The starting design is a nanobody (VHH) modelled against a CobW C-terminal domain-containing protein from Synechococcus, and it meets this target with all three CDR loops and a little of its framework.

Target sequence: MVKLDGVWDRQTLEALLRQQFTAMGLLRAKGYAAIAGKSLPLMIQAVGPRLETWYQARSDYRGGLTLVLIGLAVDPAPLRTALRDLRLPPS

Starting nanobody: QVQLVESGGGLVQPGGSLRLSCAASRSISSMLALGWYRQAPGKERESVASHYISGRTVYADSVKGRFTISRDNAKNTVYLQMNSLKPEDTAVYYCTTFDASEIAPSWGQGTQVTVSS

Structure prediction before any mutation:
Amino acid sequence: MVKLDGVWDRQTLEALLRQQFTAMGLLRAKGYAAIAGKSLPLMIQAVGPRLETWYQARSDYRGGLTLVLIGLAVDPAPLRTALRDLRLPPS
Amino acid sequence: QVQLVESGGGLVQPGGSLRLSCAASRSISSMLALGWYRQAPGKERESVASHYISGRTVYADSVKGRFTISRDNAKNTVYLQMNSLKPEDTAVYYCTTFDASEIAPSWGQGTQVTVSS
Repeated sequence: MVKLDGVWDRQTLEALLRQQFTAMGLLRAKGYAAIAGKSLPLMIQAVGPRLETWYQARSDYRGGLTLVLIGLAVDPAPLRTALRDLRLPPS
Repeated sequence: QVQLVESGGGLVQPGGSLRLSCAASRSISSMLALGWYRQAPGKERESVASHYISGRTVYADSVKGRFTISRDNAKNTVYLQMNSLKPEDTAVYYCTTFDASEIAPSWGQGTQVTVSS
């Protein structure tokens, strides 16, 4: 699982996830992320190479990013580092 | 790996202007993020300006209205226009890029900007 505070740019986040989910050989991914300028979290779901995202309210949302990665022998650390580096800087 | 070379730094009086350039060794058009950081002596490196693949820009509060990040994809070059310079802008300025296939940003060697009377 990857859990980070902060906010992301939607297009930057989606482009990173598409590239990295393919490179990691994931079976599935599920989670959400805080997007700059949006009050609702961006929901994230991936099945194989397909990535779907949409905005949706959820009662347990506290900001930040949460991703559960599902696959054989998946190492989340490189993706966590990349996501940390791509957070929007605080103002 | 992307190689980045900054230029355009120098000595300038308060109120002056400088334009920093950052030449990239390959295409920047698909980079997820482009940015400028600075580090003054005895201080931590701080983000100055960022330009994301979406076109979104983010500036540090201390430079808003004075600095402008831009890019020229045909020349593989990132710019920082710095106007109304102040002594507190004195620092080494670093260009950075982030490619989707990388796990960390690429950094230039930096260019010195000194604002002093």

Residues are numbered sequentially along each chain, not by an antibody scheme. In CDR1, the binder's L32 rests on the target's helical residues T12, L16 and L86. CDR2 covers the target's D9, Q11 and T12 and extends to its loop residues A36, L88 and P89, with framework S47 also against that proline. In CDR3, F98 lies on the target's A82, D85 and L86, while its neighbors reach the target's Q19, Q20 and P78.

All structures and binding effects here are computed, not measured, and reflect how a structure prediction model judges the interface. Each step mutates the working design, meaning the best one so far.

What does S54T do in CDR2? Predicted binding is reduced. The binder's S54 hydrogen-bonds to the target's D9 and sits against its Q11. Threonine keeps the hydroxyl but adds a methyl branch, which may crowd this spot. The variant cannot be placed reliably on the target, so that remains an inference.

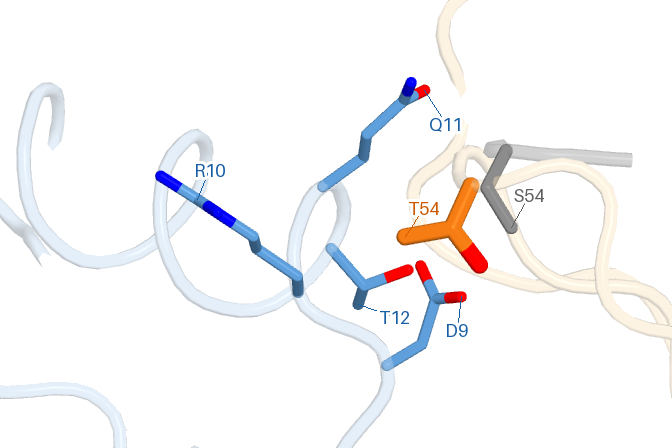
S54T laid onto the earlier pose near target D9, R10, Q11 and T12, with the old side chain gray, the new one orange and target residues blue. Dashes in these pictures mark polar contacts in a single prediction; the discussion ignores those that don't recur across predictions.

How does S54N fare at the same position? It reduces predicted binding. Asparagine could in principle donate a hydrogen bond to the target's D9, but its amide reaches farther than the serine hydroxyl and may not fit the same geometry. No dependable complex emerges to check this.

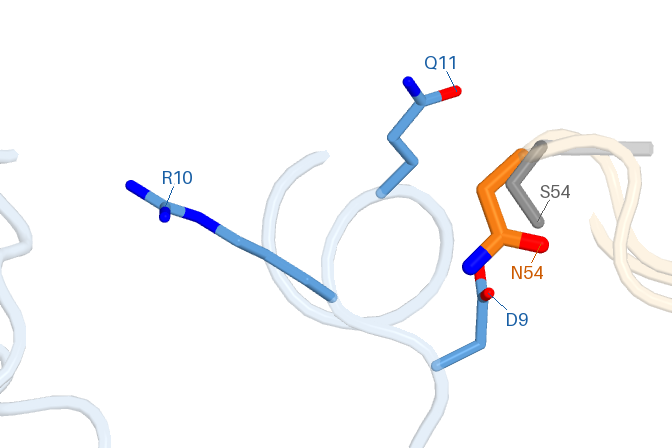
S54N overlaid on the earlier pose, beside target D9, R10 and Q11.

And what of S54L? Predicted binding is again reduced, and the binder's placement is uncertain. Leucine is bulky and has no polar group to offer the target's D9. All three replacements are larger than serine, which suggests a site with little spare room, and S54 stays.

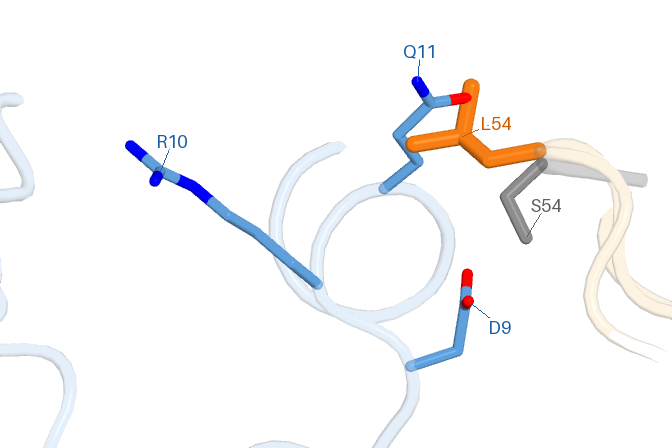
S54L set onto the earlier pose, with target D9, R10 and Q11.

What happens with R56Y, farther along CDR2? This mutation reduces predicted binding. The binder's arginine forms a salt bridge with the target's D9 and lies against its A36 and L88. Tyrosine exchanges that flexible, charged chain for a rigid, neutral ring, perhaps giving up the bridge with nothing in return, though its own contacts are unresolved.

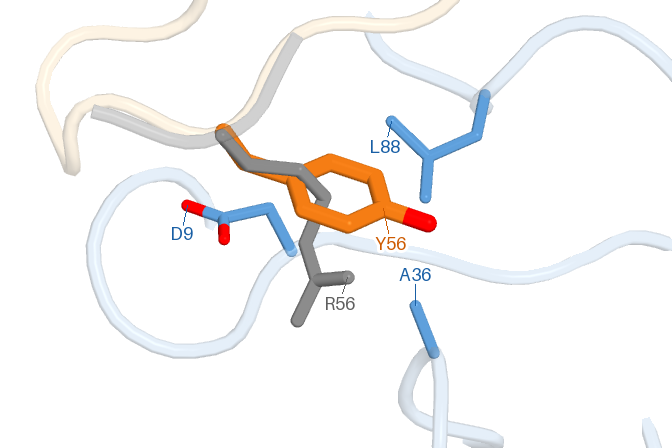
R56Y with target D9, A36 and L88.

How does R56S/P105S, spanning CDR2 and CDR3, compare? Predicted binding is reduced. Serine at 56 cannot reproduce the arginine's charge pairing with target D9 or its long reach, while serine at 105 replaces a proline resting on target D85. With both changed and no trustworthy structure, this step cannot assign the loss to either.

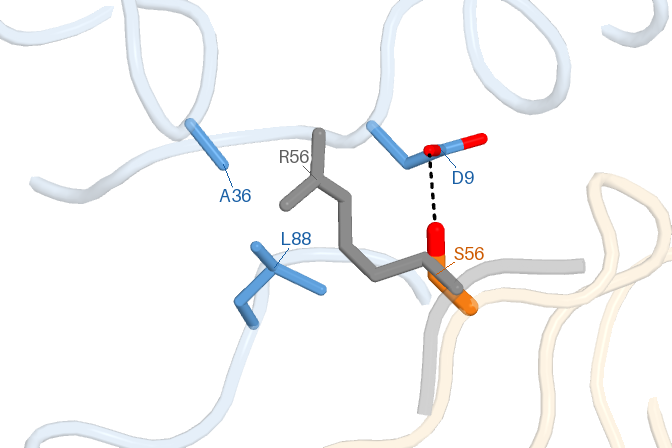
The R56S mutation near target D9, A36 and L88.

What follows from L32D in CDR1? The result is reduced predicted binding. The binder's L32 touches the target's T12, L16 and L86, a largely nonpolar patch. Burying a carboxylate there would cost it its surrounding water, a likely explanation, although the variant has no settled position on the target.

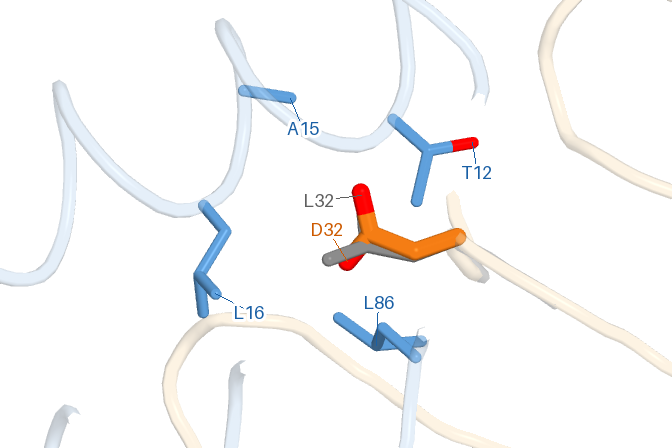
L32D placed on the earlier pose among target T12, A15, L16 and L86.

What comes of pairing CDR2 and CDR3 mutations in S54T/F98I? Predicted binding is reduced, and the modelled complex is unreliable. Isoleucine stays hydrophobic but lacks the broad ring that F98 lays over the target's A82, D85 and L86. Since S54T is unfavorable alone, the pair says little about F98I itself.

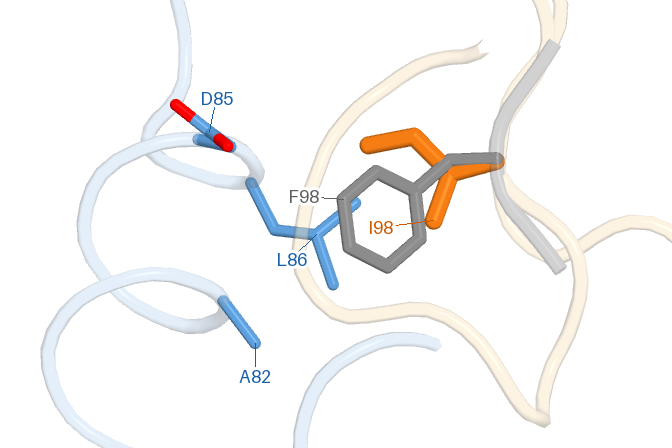
F98I superimposed on the earlier pose, with target A82, D85 and L86.

How does R56L/S101N turn out? This pair reduces predicted binding. Leucine at 56 cannot form the salt bridge to target D9, and asparagine enlarges a CDR3 residue that only brushes the target's Q19 and Q20. The new contacts cannot be read with confidence, and either mutation, or both, could be responsible.

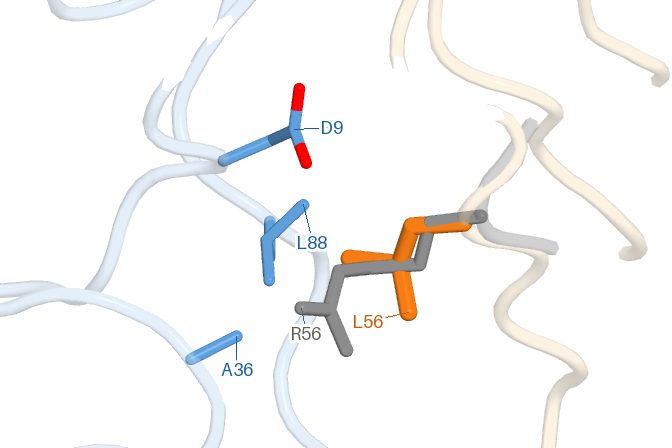
R56L alongside target D9, A36 and L88.

Where does L32S/S50T lead? It leaves predicted binding reduced, with no clear docking arrangement. Serine is probably too small and polar to replace L32 against the target's L16 and L86, whereas S50 in CDR2 only grazes the target's P89. That makes L32S the likelier cause, but the two are not separated. The starting nanobody remains the working design.

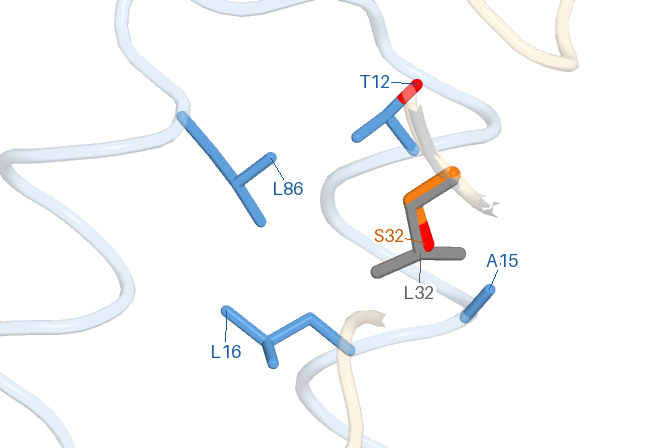
L32S on the earlier pose, near target T12, A15, L16 and L86.

What does P105S do in CDR3? Predicted binding is improved. Where proline simply rests against the target's D85, serine hydrogen-bonds to it, a natural match between a donor and an acidic residue. Elsewhere, the binder's V58 gains contact with target L88, and its I103 with target A82. P105S enters the working design, and its solo result points to R56S as the liability in the earlier pair.

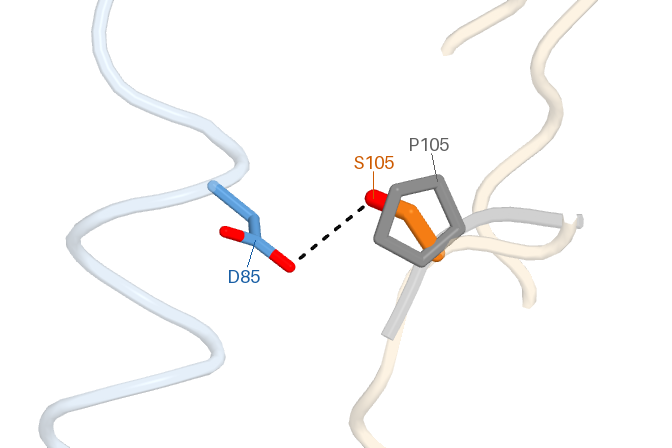
P105S beside target D85.

How does the interface respond to L32Y? Predicted binding is sharply reduced. Tyrosine offers plenty of nonpolar surface, but its long, flat ring may not fit where leucine nestles against the target's T12, L16 and L86. The prediction yields no credible placement, so crowding is only an inference, and L32 is kept.

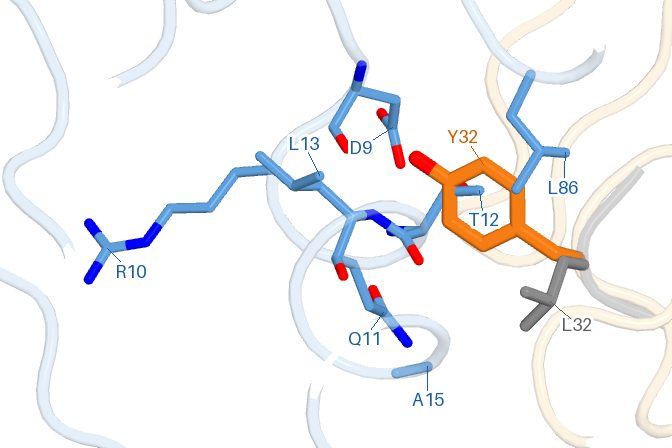
L32Y laid over the earlier pose, with target D9, R10, Q11, T12, L13, A15 and L86.

What is the effect of Y52H in CDR2? It reduces predicted binding. In the working design Y52 leans on the target's L88. Histidine keeps that contact, touches target D9 and hydrogen-bonds to target T12. The binder's Y37 also gains a hydrogen bond to the backbone of target D85, and its S50 and A60 meet target P89 and P90, respectively.

However, the binder's L32 loses target L86, and its I53 loses target T12. That packing may matter more than the additions, though the contacts alone do not settle it. Y52 is retained.

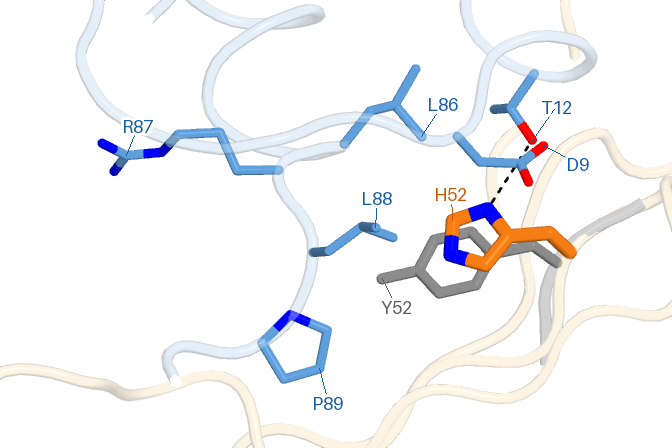
Y52H among target D9, T12, L86, R87, L88 and P89.

What does I103A do in CDR3? Predicted binding is greatly improved. The binder's isoleucine touches target Q20, P78 and A82, whereas alanine keeps only the Q20 contact, and the binder's Y52 now rests on target D9. These contacts do not explain so large a gain. Possibly the smaller side chain relieves crowding and lets the loop settle more comfortably. I103A joins P105S in the working design.

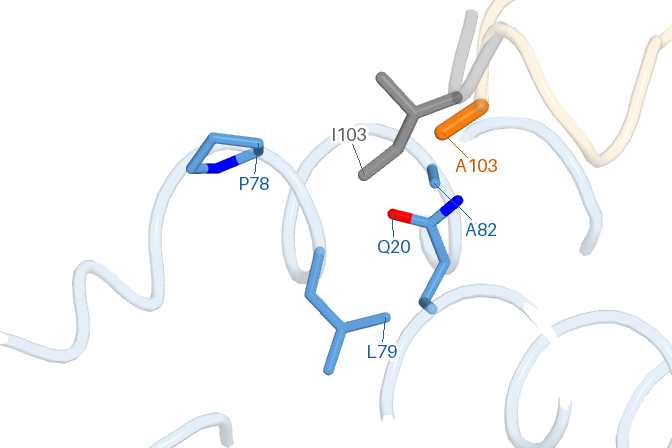
I103A with target Q20, P78, L79 and A82.

How does S54T/A100N fare? It strongly reduces predicted binding and leaves the binder without a reliable position. Threonine may again disturb the hydrogen bond from S54 to target D9. In CDR3, A100 bonds to target Q20 through its backbone, which asparagine could in principle also do. Because S54T is already unfavorable alone, the effect of A100N remains open.

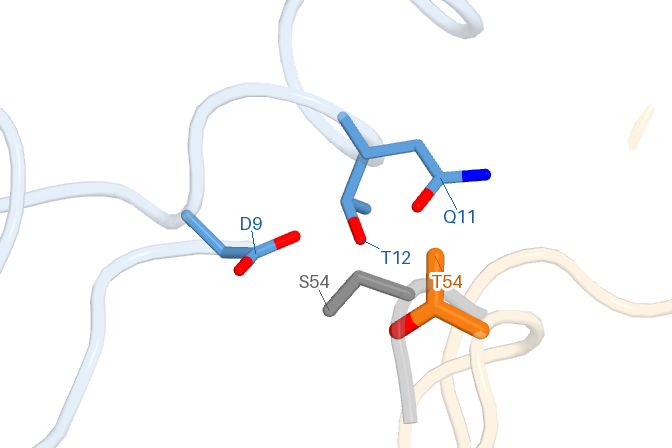
S54T next to target D9, Q11 and T12.

What results from R56L/A100L? Predicted binding is improved. At 56, the salt bridge to target D9 is lost, and leucine lies against target L88, pairing two nonpolar side chains. At 100, the backbone hydrogen bond to target Q20 gives way to leucine resting along target Q19. The binder's S101 also gains a backbone hydrogen bond to that Q19, and its I53 meets target Q11.

Both mutations are carried forward. The salt bridge is evidently dispensable in this setting, but R56L has now appeared in one unfavorable pair and one favorable pair, on different working designs, so neither leucine can take the credit alone.

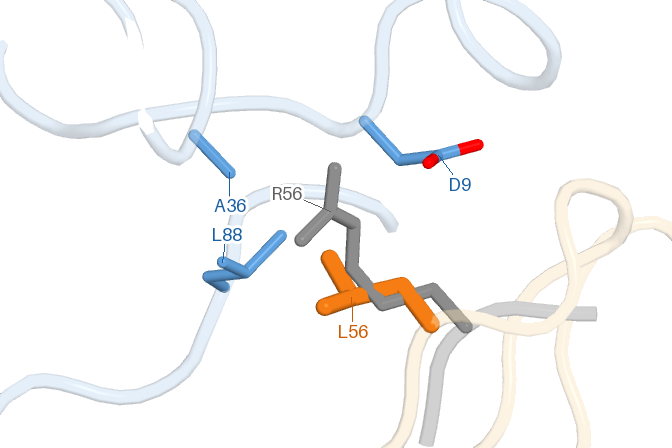
R56L near target D9, A36 and L88.

What about L32F/L56Y? Predicted binding is greatly reduced, and no convincing complex is modelled. Both binder leucines become aromatic, one facing target T12, L16 and L86 and the other facing target L88. The result echoes L32Y and R56Y and suggests that rigid rings fit these sites poorly, though the share of each mutation is unknown.

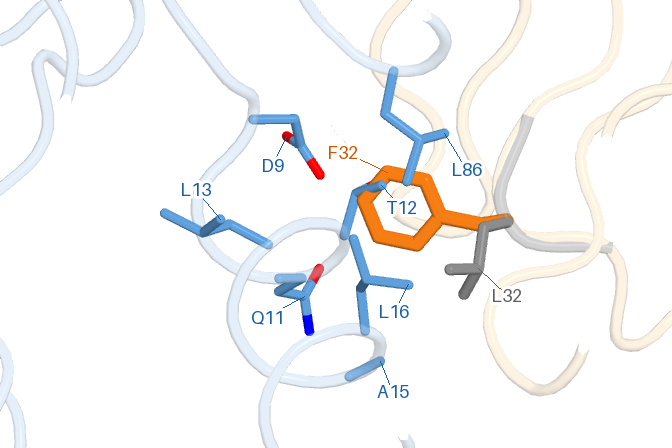
L32F set on the earlier pose, with target D9, Q11, T12, L13, A15, L16 and L86.

How do the adjacent CDR2 mutations Y52L/I53T play out? They reduce predicted binding by a wide margin. Leucine removes the ring that lies against target D9 and L88, while threonine puts a smaller, more polar side chain where I53 meets target Q11 and T12. Together with Y52H, this hints that the tyrosine matters, but the variant's placement is uncertain and the two effects cannot be separated.

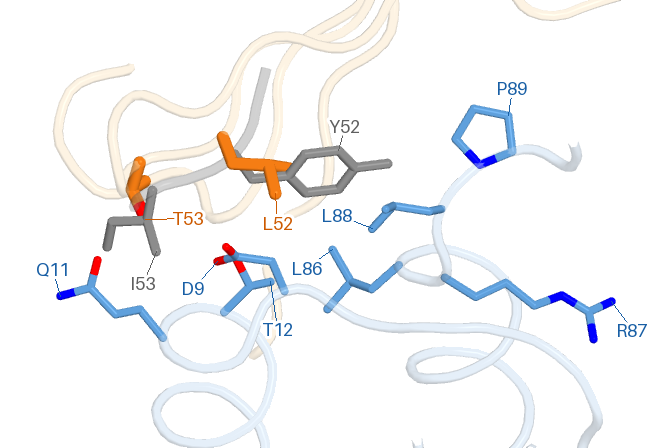
Y52L/I53T overlaid on the earlier pose, with target D9, Q11, T12, L86, R87, L88 and P89.

What happens with A33R/I53S, in CDR1 and CDR2? This pair improves predicted binding. The binder's A33 hardly reaches target L86, whereas the longer arginine donates a hydrogen bond to the backbone of target D85. Serine at 53 only skims target Q11 and T12, where isoleucine made firmer contact. The binder's Y52 gains hydrogen bonds to the backbone of target L86 and R87, and its L56 meets target D9, although its L32 loses target L16. A smaller residue at 53 may let CDR2 shift toward those backbone groups, but neither mutation is tested alone. Both are kept.

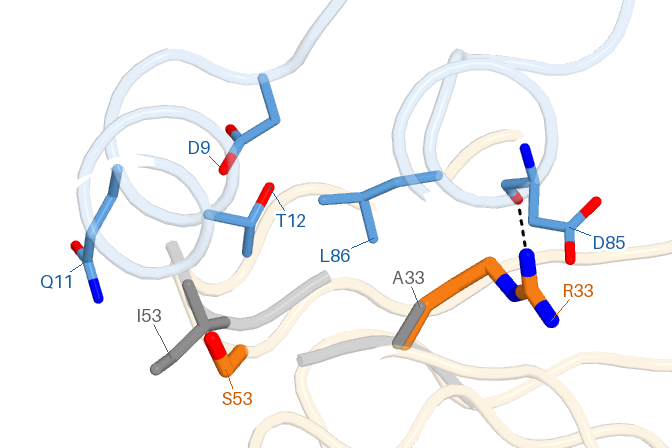
A33R/I53S with target D9, Q11, T12, D85 and L86.

The best design overall therefore carries A33R/I53S/R56L/A100L/I103A/P105S. Its predicted binding is greatly improved over the start, and its interface is modelled with confidence.

Final nanobody: QVQLVESGGGLVQPGGSLRLSCAASRSISSMLRLGWYRQAPGKERESVASHYSSGLTVYADSVKGRFTISRDNAKNTVYLQMNSLKPEDTAVYYCTTFDLSEAASSWGQGTQVTVSS

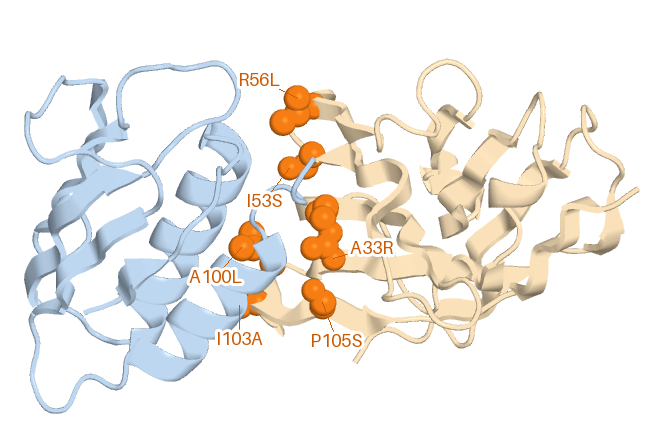
The whole final complex, with the target pale blue, the binder pale orange and the side chains that differ from the start as orange spheres.

For this target, the predictions favor a nonpolar center of well-matched size. The binder's L32 covers target T12 and L86, its F98 spreads over target L16, A82, D85 and L86, and its Y52, L56 and V58 gather around target L88. Leucine is preferred at 32, where variants with charged, small polar or aromatic residues all fare worse. Tyrosine at 52 supplies both a ring and hydrogen bonds to the target's backbone. Position 56 accepts arginine or, alongside L100 on target A15 and Q19, leucine, while variants with serine or tyrosine there are disfavored.

Around that center, the predictions favor well-placed hydrogen-bond donors and little excess bulk: serine at 54 for target D9, serine at 105 for target D85, alanine rather than isoleucine at 103, and arginine at 33 reaching the backbone of target D85, in combination with serine at 53. They argue against enlarging S54, replacing L32 or giving up Y52, and against assuming that more contacts must mean better predicted binding.